# Fitting an antibody to a glutaredoxin-like domain

A glutamine stood out from a β-strand on this target, a glutaredoxin-like domain from Pseudomonadota, offering an amide that could both donate and accept hydrogen bonds. Around it lay hydrophobic side chains and several acidic residues. The binder was an antibody Fv, numbered here sequentially along each chain. All structures and changes in binding below were computed, and none was observed in an experiment.

Target: MMKVDPAIDLVVYGREACHLCEQMVQALKQHQSRLSFDFQVIDIDTDSQLVSRYNDKVPVLMSLSGQKEICRYYLDTSALDDYLASFR

Starting design: VH: QVQLQESGPGLVKPSETLSLTCTVSGGSISKRKFLWGWIRQPPGKGLEWIGSIDYSGSTNYNPSLKSRVTISVDTSKNQFSLKMNSMTAADTAVYYCARFINPDLRVTGSGGQYMVHYWGQGTLVTVSS VL: QSALTQPPSVSGAPGQRVAISCTGSSANIGAGNYVHWYQQLPRTAPKLLIYGNVFRKSGVPDRFSGSQSGTSASLVITGLQPEDEADYFCQSWDNSLSGVVFGTGTKVTVL

Predicted starting complex, target first:
């Protein structure tokens, strides 16, 4: 994958009323002030297989193109920066 | 598993009012997360959004239909309904009830990101004298 | 404008690639609103296929993919199968209508 784009490649899987989900999203927004990227925040309750897979184990930051988890529960900025660097 | 089932007459005379009900099973109509609404499809044609209603009774309607459409909710029966006045032959269509959900937890503040999560089976309504 | 524009039909042989465009405006797709895709088999209700521009609904084969750029979106089917013959609709939210807008629909024919 040569670039992150314009289809948003980073996704946070989360749930309503999830304190850790809110914290991860705020950390991502804060990190956007330093590096250019976009992300989506998808409610796992929209899809029964997402619920089955993640349930209480949210949030999870995923790369869609790599089909891999970058981190879960708390933002790992080193893992995120490594991911973003792989497209430069 | 949430299921939606339309009920109502399959034949309506011109100028009369269509009245359809959607019965929701396997889930509650009262949750803030969802919109409930109606979509129609004339035979061999595309999909047209009619309107939606939320848990609080707040509605949005397709502007082209707004003057003759009313959507309402009955939480005690776990149902919502469509009334459409002044039916004409152009209103002949399959009518679907639907549940809409926003899959994005982070709304940007303008507009919804709603998708149709569940569709009813659809009911054909023919307008004929 | 009350509809997203799609080609009326596309066709391909089994195993081939077809693409379906969905063109909107600054009031919907161009405003950054998601595009969702539905498959409608003959005489059945539509079903969700792709949501949030790119996410496959559980159970949808990975030969279906979605993308979005500017005021347009695309659904791509690779490795086309006979069972993919159906009508496909895109859908977004229109800020000027404060409501849902569907695409005009595309019939996919498998040759």
């Amino acid at each position: 994958m040569m670039k992150v784009d314009p289809a948003i490649d980073l996704v946070v899987y989360g749930r309503e009323a999830c304190h850790l989900c809110e914290q991860m999203v705020q950390a991502l927004k804060q990190h956007q002030s330093r590096l250019s990227f976009d992300f989506q925040v998808i409610d796992i309750d929209t899809d029964s297989q997402l619920v089955s897979r993640y349930n209480d184990k949210v949030p999870v930051l995923m790369s869609l193109s790599g089909q891999k988890e970058i981190c879960r529960y708390y933002l790992d900025t080193s893992a995120l920066d490594d991911y973003l660097a792989s497209f430069r | 598993q949430v299921q939606l089932q339309e009920s109502g007459p399959g034949l309506v005379k011109p100028s009369e009012t269509l009245s359809l009900t959607c019965t929701v099973s396997g889930g509650s109509i009262s949750k803030r997360k969802f919109l409930w609404g109606w979509i129609r499809q004339p035979p061999g044609k595309g999909l047209e959004w009619i309107g939606s209603i939320d848990y609080s009774g707040s509605t949005n309607y397709n502007p082209s239909l707004k003057s003759r459409v009313t959507i309402s909710v009955d939480t005690s029966k776990n149902q919502f309904s469509l009334k459409m006045n002044s039916m004409t032959a152009a209103d002949t269509a399959v009518y679907y009830c639907a549940r809409f959900i926003n899959p994005d937890l982070r709304v940007t503040g303008s507009g919804g990101q709603y998708m149709v999560h569940y569709w009813g089976q659809g009911t054909l309504v023919t307008v004929s004298s | 404008q009350s509809a997203l524009t799609q080609p009326p039909s596309v066709s391909g042989a089994p195993g081939q690639r077809v693409a379906i465009s969905c063109t909107g405006s600054s009031a919907n797709i161009g405003a950054g609103n998601y595009v969702h895709w539905y498959q409608q088999l003959p005489r059945t209700a539509p079903k969700l296929l792709i949501y949030g521009n790119v996410f496959r609904k559980s159970g949808v084969p990975d030969r279906f993919s979605g993308s979005q750029s500017g005021t347009s979106a695309s659904l791509v089917i690779t490795g086309l199968q006979p069972e993919d013959e159906a009508d496909y609709f895109c859908q977004s939210w229109d800020n000027s209508l404060s409501g849902v807008v569907f695409g005009t629909g595309t019939k996919v024919t498998v040759l």

That glutamine was Gln40, and at the start VL Tyr34, Gly52 and Phe55 gathered around it. In CDR-H3, VH Pro103 and Leu105 formed backbone hydrogen bonds with the target's Asp43 and Val41, respectively. Each trial was made from, and compared with, the best design so far, called the parent.

## Trial 1

VH L105V and R106M, together with VL S58E, were predicted to weaken binding greatly. The variant had no reliable pose, so its contacts could not be read. In the parent, VH Leu105 lay across the target's Gly14 to Glu16 and Val41 to Asp43, VH Arg106 rested on Val41, and VL Ser58 hydrogen-bonded to Asp47. Valine may have been too short to cover that patch, and glutamate may have been repelled by the aspartate. The parent stayed.

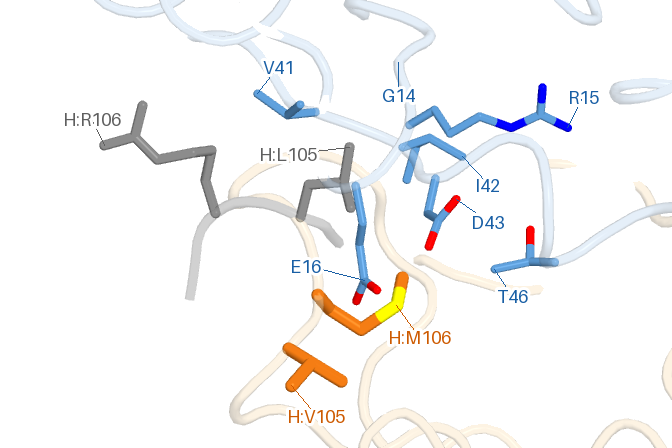
VH L105V and R106M, overlaid on the parent's pose near target Glu16, Val41 and Asp43, with old side chains gray, new ones orange and target residues blue. Throughout, dashed lines are the polar contacts of just the one model drawn; the discussion ignores those that don't recur across predictions.

## Trial 2

With VH R106K and VL V54E, the design scored far below the parent. Again the complex could not be modelled with confidence. Lysine preserved the charge of VH Arg106 but not its flat guanidinium group. VL Val54 had grazed the target's Ile8, Gln40 and Leu64, a partly hydrophobic setting that may have suited a carboxylate poorly. Neither replacement was kept.

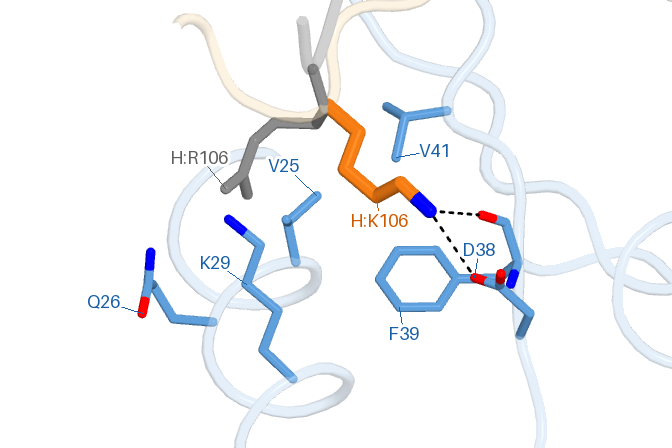
VH R106K with target Val25, Lys29, Asp38 and Val41.

## Trial 3

A variant carrying VH D104Q, VL G52S and VL F55I was predicted to bind far better. VH Asp104 had only brushed the target's Val41, whereas Gln104 hydrogen-bonded to Gln40. VL Ser52 kept the backbone bond that glycine had made to Gln40 and added its hydroxyl. VL Ile55 gave up phenylalanine's contacts with Val11 and Gln40 but stayed against Ile42 and Leu64.

The pose shifted, and VH Arg106 left Val41 for a salt bridge with the target's Glu16, while VH Pro103 and His117 eased away from Thr46. Better polar pairing around Gln40 was a plausible source of the gain, though no single replacement could be credited. All three were carried forward.

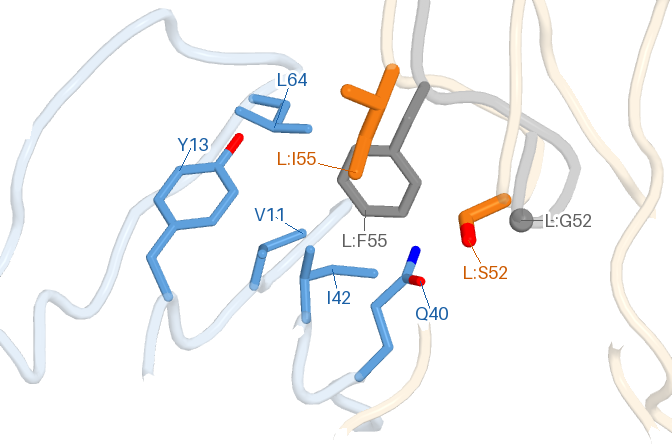
VL F55I and G52S with target Gln40, Ile42 and Leu64.

## Trial 4

VH V107T with G111S scored above the parent. Val107 had lightly touched the target's Glu22, and Thr107 lightly touched Glu16 instead. Position 111 had no lasting target contact as either glycine or serine. A hydroxyl may have been more comfortable than a methyl near these acids, but the contacts did not explain the gain. This variant became the parent.

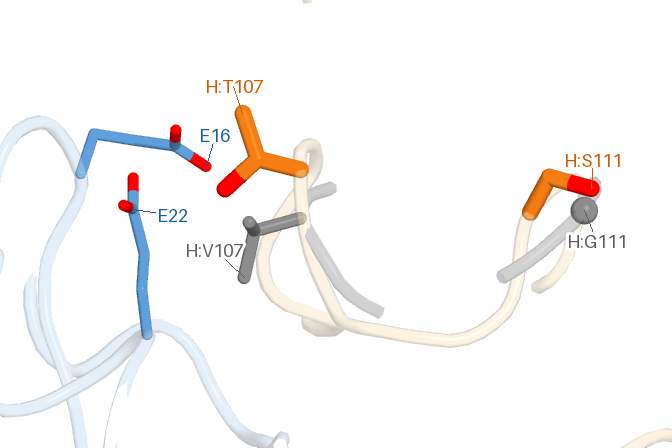
VH V107T and G111S with target Glu16 and Glu22.

## Trial 5

Combining VH I101T, T107I and T108Q was predicted to weaken binding sharply. Thr101 still rested on the target's Thr46, and Ile107 gained packing against Glu22 and Val25, while position 108 moved from Val25 to Val41. The pose changed, separating VL Tyr51 from the target's Asp47 and VL Val54 from Leu64. The new CDR-H3 packing seemed to come at VL's expense, and the parent was retained.

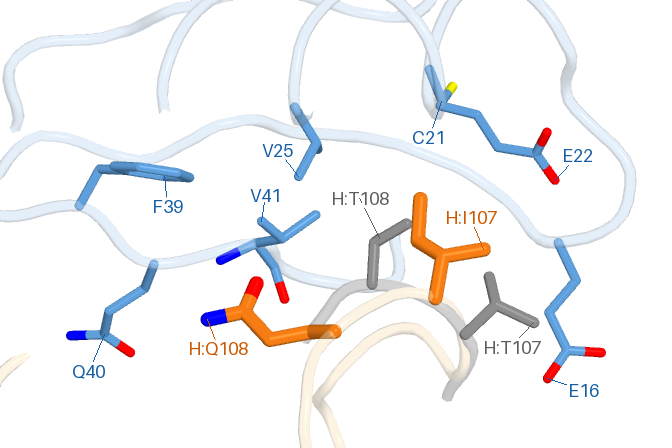
VH T108Q and T107I with target Glu22, Val25 and Val41.

## Trial 6

On its own, VH H117D was predicted to strengthen binding. His117 had been only just in touch with the target's Thr46, and aspartate made no persistent contact. Elsewhere, the backbone of VL Arg56 gained a hydrogen bond to the target's Gln49. The benefit was therefore probably indirect, perhaps a change in how the base of CDR-H3 sat against VL. Asp117 joined the parent.

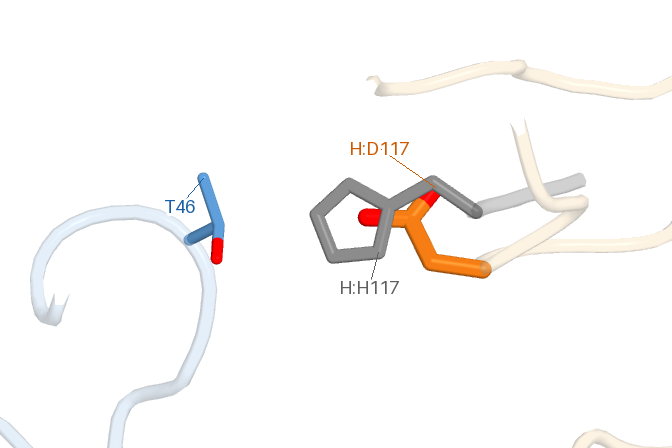
VH H117D with target Thr46.

## Trial 7

The pair VH Q104W and VL S52T scored far below the parent. Tryptophan lay against the target's Gln40 without glutamine's hydrogen bond, and threonine abandoned Gln40 for Leu64. In the altered pose, VL Tyr34 also lost Gln40, VL Ile55 lost Ile42 and VL Arg56 lost Gln49. Extra bulk apparently could not stand in for polar pairing, and both replacements were dropped.

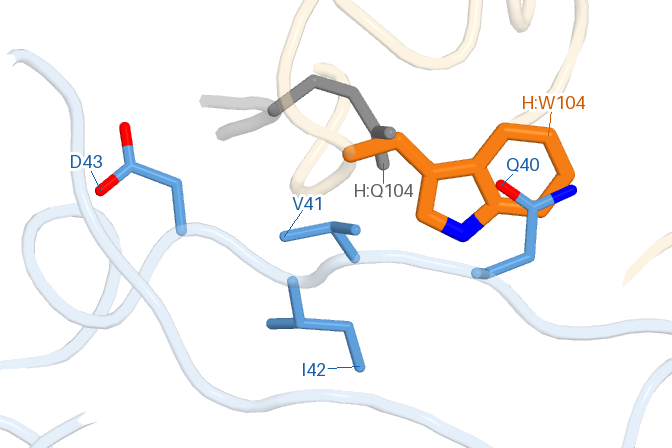
VH Q104W with target Gln40 through Asp43.

## Trial 8

VH T107D, T108S and M115L gave a design predicted to bind much worse. Asp107 lost threonine's light touch on the target's Glu16, possibly through charge repulsion. Thr108 had nestled against Glu22 and Val25 on the target's helix, but serine, lacking the methyl group, lay against Val41 instead. Position 115 had no stable contact before or after. VL also lost Tyr51's packing on Asp47 and Arg56's bond to Gln49. The parent stood.

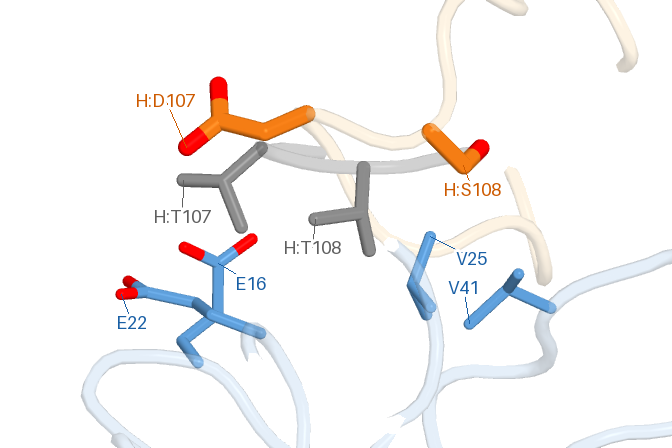
VH T108S and T107D with target Glu16, Glu22, Val25 and Val41.

## Trial 9

Predicted binding weakened greatly with VH N102R and G109R. Arg102 only skimmed the target's Thr46, as asparagine had. Gly109 had been just within reach of Val41, and Arg109 formed a salt bridge with the target's Asp38. However, the pose moved, VH Arg106 traded its Glu16 salt bridge for contacts with Val41, and VL Arg56 let go of Gln49. The new ion pair seemed a poor exchange, and the variant was set aside.

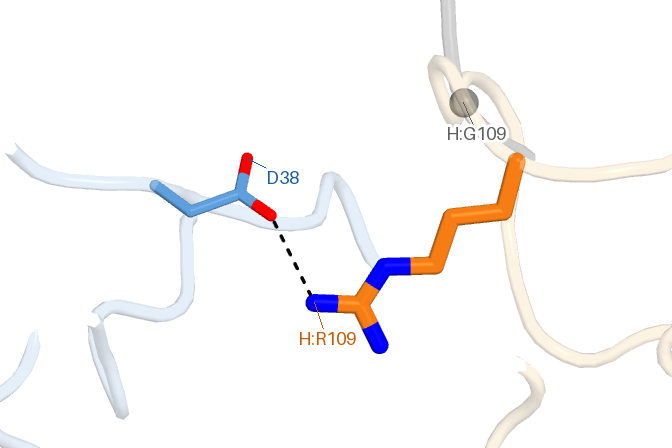
VH G109R with target Asp38, the parent overlaid on the variant's pose.

## Trial 10

VL S52N plus I55V was predicted to bind far worse than the parent. Asn52 preserved serine's hydrogen bonding to the target's Gln40, but VH Gln104 lost its own, perhaps crowded out by the larger neighbor. The shorter Val55 still reached Leu64 but no longer Ile42, and VL Arg56 lost Gln49. Gains elsewhere, including a salt bridge from VH Lys33 to the target's Asp43, evidently did not compensate. Ser52 and Ile55 stayed.

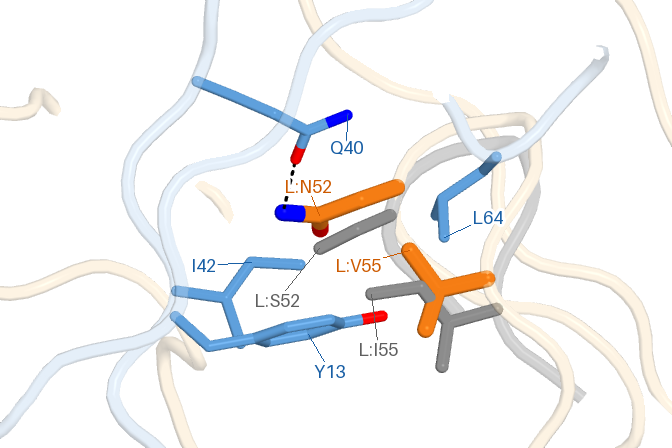
VL I55V and S52N with target Gln40, Ile42 and Leu64.

## Trial 11

Introducing VH G109M and VL S58R put the design far below the parent in predicted binding. Methionine found no regular partner where glycine had skirted the target's Val41. VL Ser58 had sat against Gln49, which arginine hardly reached, and the pose shifted. Both sites may have had little room for a long side chain. The parent was unchanged.

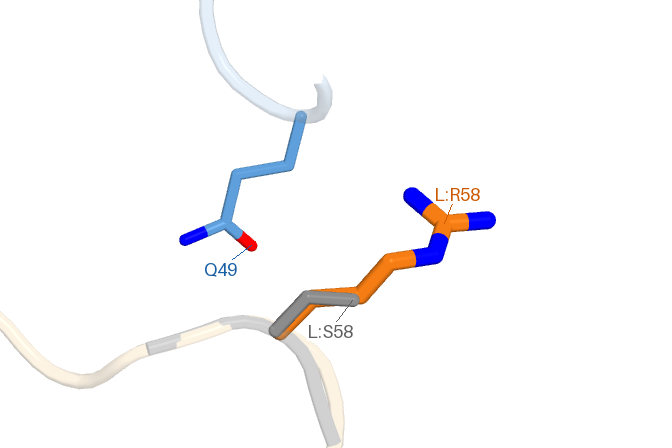
VL S58R with target Gln49.

## Trial 12

VH I101L and R106Y, made alongside VL S58G, were predicted to weaken binding. Leu101 kept isoleucine's contact with the target's Thr46. Tyr106 settled against Val25 and Val41, giving up arginine's salt bridge and backbone hydrogen bond to Glu16. The backbone of VL Gly58 bonded to Gln49 as VL Arg56 released it. Losing Glu16 was a likely cost, although the replacements were not separated here. None was adopted.

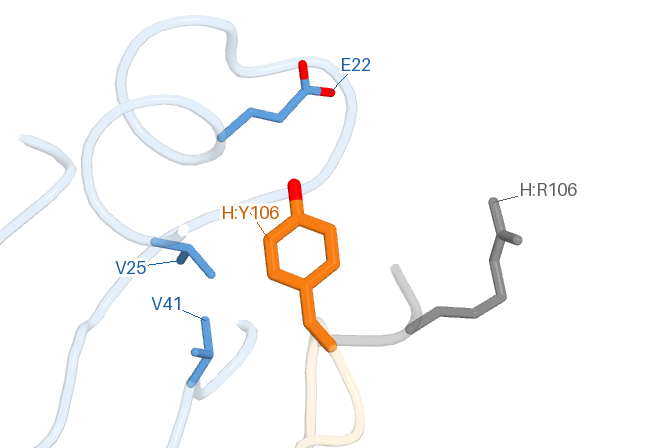
VH R106Y with target Glu22, Val25 and Val41, the parent overlaid on the variant's pose.

## Trial 13

The design with VH Q104M and VL R56Q scored well below the parent, a large drop. Methionine has roughly glutamine's length but no amide, and it touched the target's Gln40 without hydrogen bonding. VL Gln56 lost arginine's backbone bond to the target's Gln49, though VL Ser58 gained a bond there. As with tryptophan, mere contact at VH 104 appeared insufficient. The parent was kept.

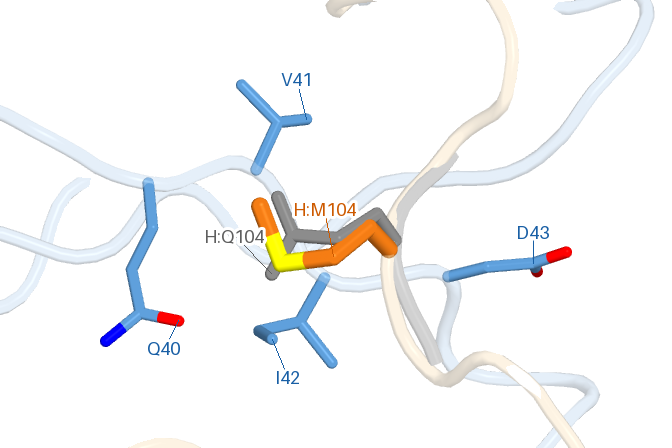
VH Q104M with target Gln40 through Asp43.

## Trial 14

VH R106Y alone was predicted to bind much worse. Arginine's bonds to the target's Glu16 vanished, and tyrosine lay along Cys21, Glu22 and Val25. The pose shifted, with VH Lys33 gaining a salt bridge to Asp43 and VL Arg56 losing Gln49. This isolated replacement suggested that aromatic packing could not make up for the pairing with Glu16. The penalty was larger than in trial 12, so the accompanying replacements there may have softened it. Arg106 remained.

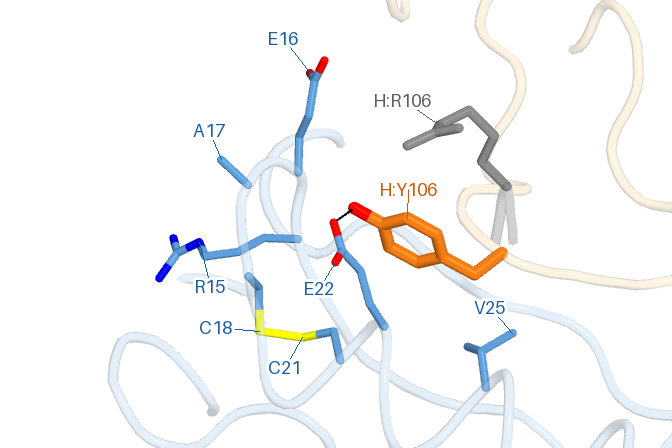
VH R106Y with target Glu16, Cys21, Glu22 and Val25, the parent overlaid on the variant's pose.

## Trial 15

Two prolines, VH I101P and G109P, were predicted to weaken binding severely. No dependable pose emerged. In the parent, Ile101 leaned on the target's Thr46 and Gly109 passed close to Val41. Proline restricts the backbone and removes its amide hydrogen, so either replacement could have distorted CDR-H3. Both were discarded.

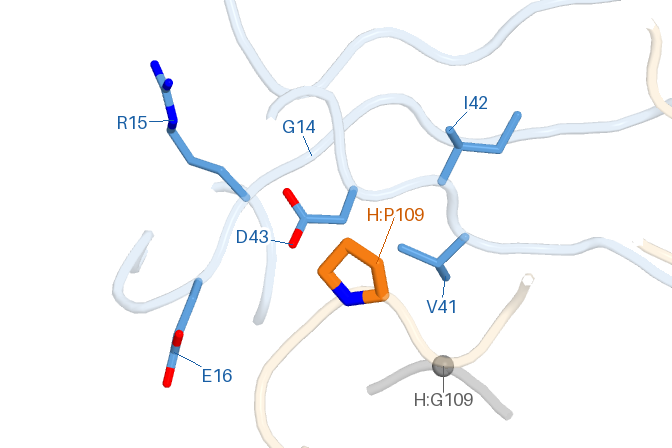
VH G109P with target Gly14 to Glu16 and Val41 to Asp43.

## Trial 16

VH I101L coupled with VL S52D scored far below the parent. The variant's placement was too uncertain to interpret. Leu101 had maintained contact with the target's Thr46 in trial 12, which cast more suspicion on Asp52. It put a charge where serine's small, neutral hydroxyl had bonded to the target's Gln40, but its effect was not isolated. The parent carried on.

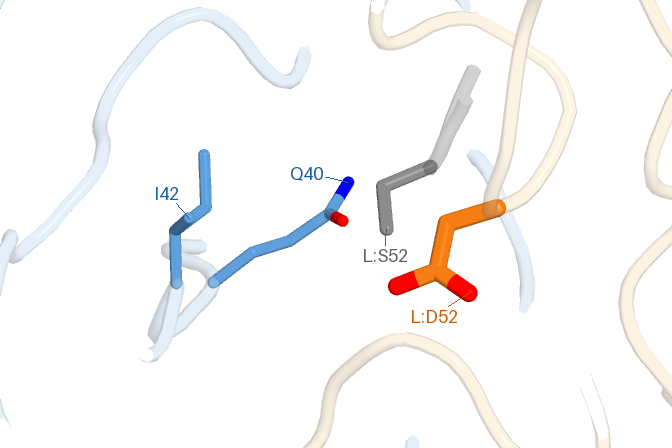
VL S52D with target Gln40 and Ile42.

## Trial 17

With VH K33G, P103A and Q104N, the antibody was predicted to bind far worse. The modelling did not settle on a trustworthy complex. Lys33 had been only marginally in contact with the target's Asp45, while Pro103's backbone bonded to Asp43 and Gln104 bonded to Gln40. Alanine may have loosened the loop, and asparagine may have been too short to reach Gln40. The replacements were not taken up.

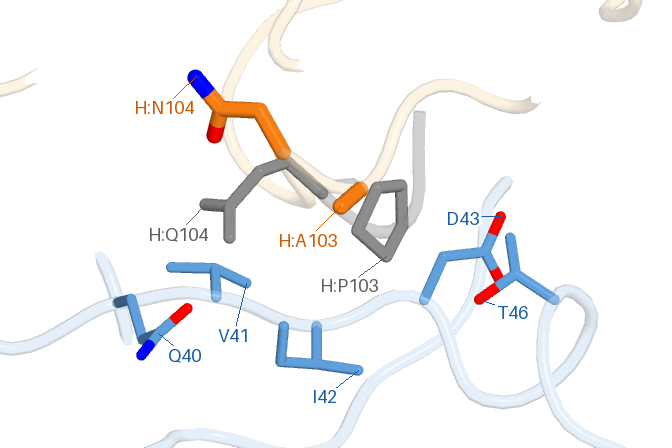
VH Q104N and P103A, overlaid on the parent's pose near target Gln40, Asp43 and Thr46.

## Trial 18

VH T107V and G109V scored below the parent. The faint contacts of Thr107 with the target's Glu16 and Gly109 with Val41 disappeared, as did VL Arg56's bond to Gln49. Every variant that replaced Gly109 had fared worse, hinting that the loop needed glycine's flexibility, though each had carried another replacement too. The parent was retained.

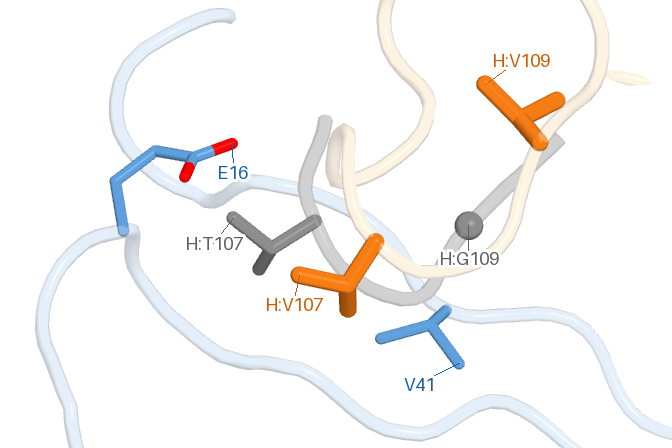
VH T107V and G109V with target Glu16 and Val41.

## The best design

The design from trial 6 was the best overall, carrying VH D104Q, V107T, G111S and H117D with VL G52S and F55I. It had a confidently modelled interface and was predicted to bind far better than the start.

Final design: VH: QVQLQESGPGLVKPSETLSLTCTVSGGSISKRKFLWGWIRQPPGKGLEWIGSIDYSGSTNYNPSLKSRVTISVDTSKNQFSLKMNSMTAADTAVYYCARFINPQLRTTGSSGQYMVDYWGQGTLVTVSS VL: QSALTQPPSVSGAPGQRVAISCTGSSANIGAGNYVHWYQQLPRTAPKLLIYSNVIRKSGVPDRFSGSQSGTSASLVITGLQPEDEADYFCQSWDNSLSGVVFGTGTKVTVL

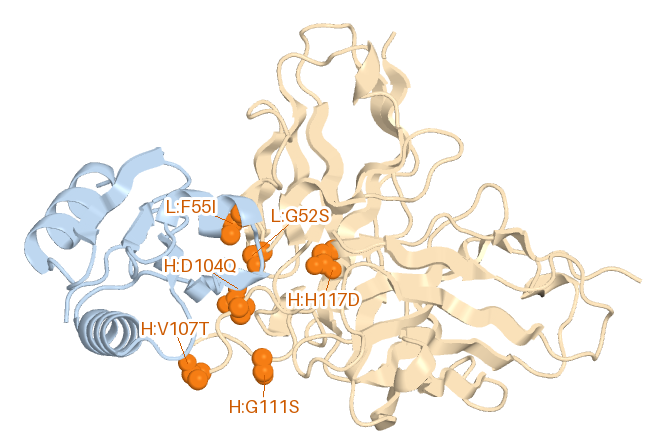
The whole final complex, with the target pale blue, the binder pale orange and side chains that differ from the start as orange spheres.

## What this target wants

The predictions favored neutral hydrogen-bonding partners for the target's Gln40: a glutamine at VH 104 and a small serine at VL 52. Beside them, VH Pro103 and Leu105 held the target's strand through backbone bonds to Asp43 and Val41, and VL Val54 and Ile55 supplied aliphatic cover for Leu64, with Ile55 also reaching Ile42. Arginine at VH 106, paired with the target's Glu16, was preferred to tyrosine in a direct comparison.

At the edges, the favored design placed VH Thr108 against the target's Glu22 and Val25, VH Ile101 on Thr46, VL Tyr51 on Asp47, and VL Ser58 and the backbone of Arg56 at Gln49. It also had threonine at VH 107, glycine at VH 109 and aspartate rather than histidine at VH 117.

The predictions argued against hydrophobic substitutes at VH 104, anything larger than serine at VL 52, new prolines in CDR-H3, and added contacts that displaced existing ones. Most of these preferences came from combined replacements, so they were firmer for the arrangement as a whole than for any one position.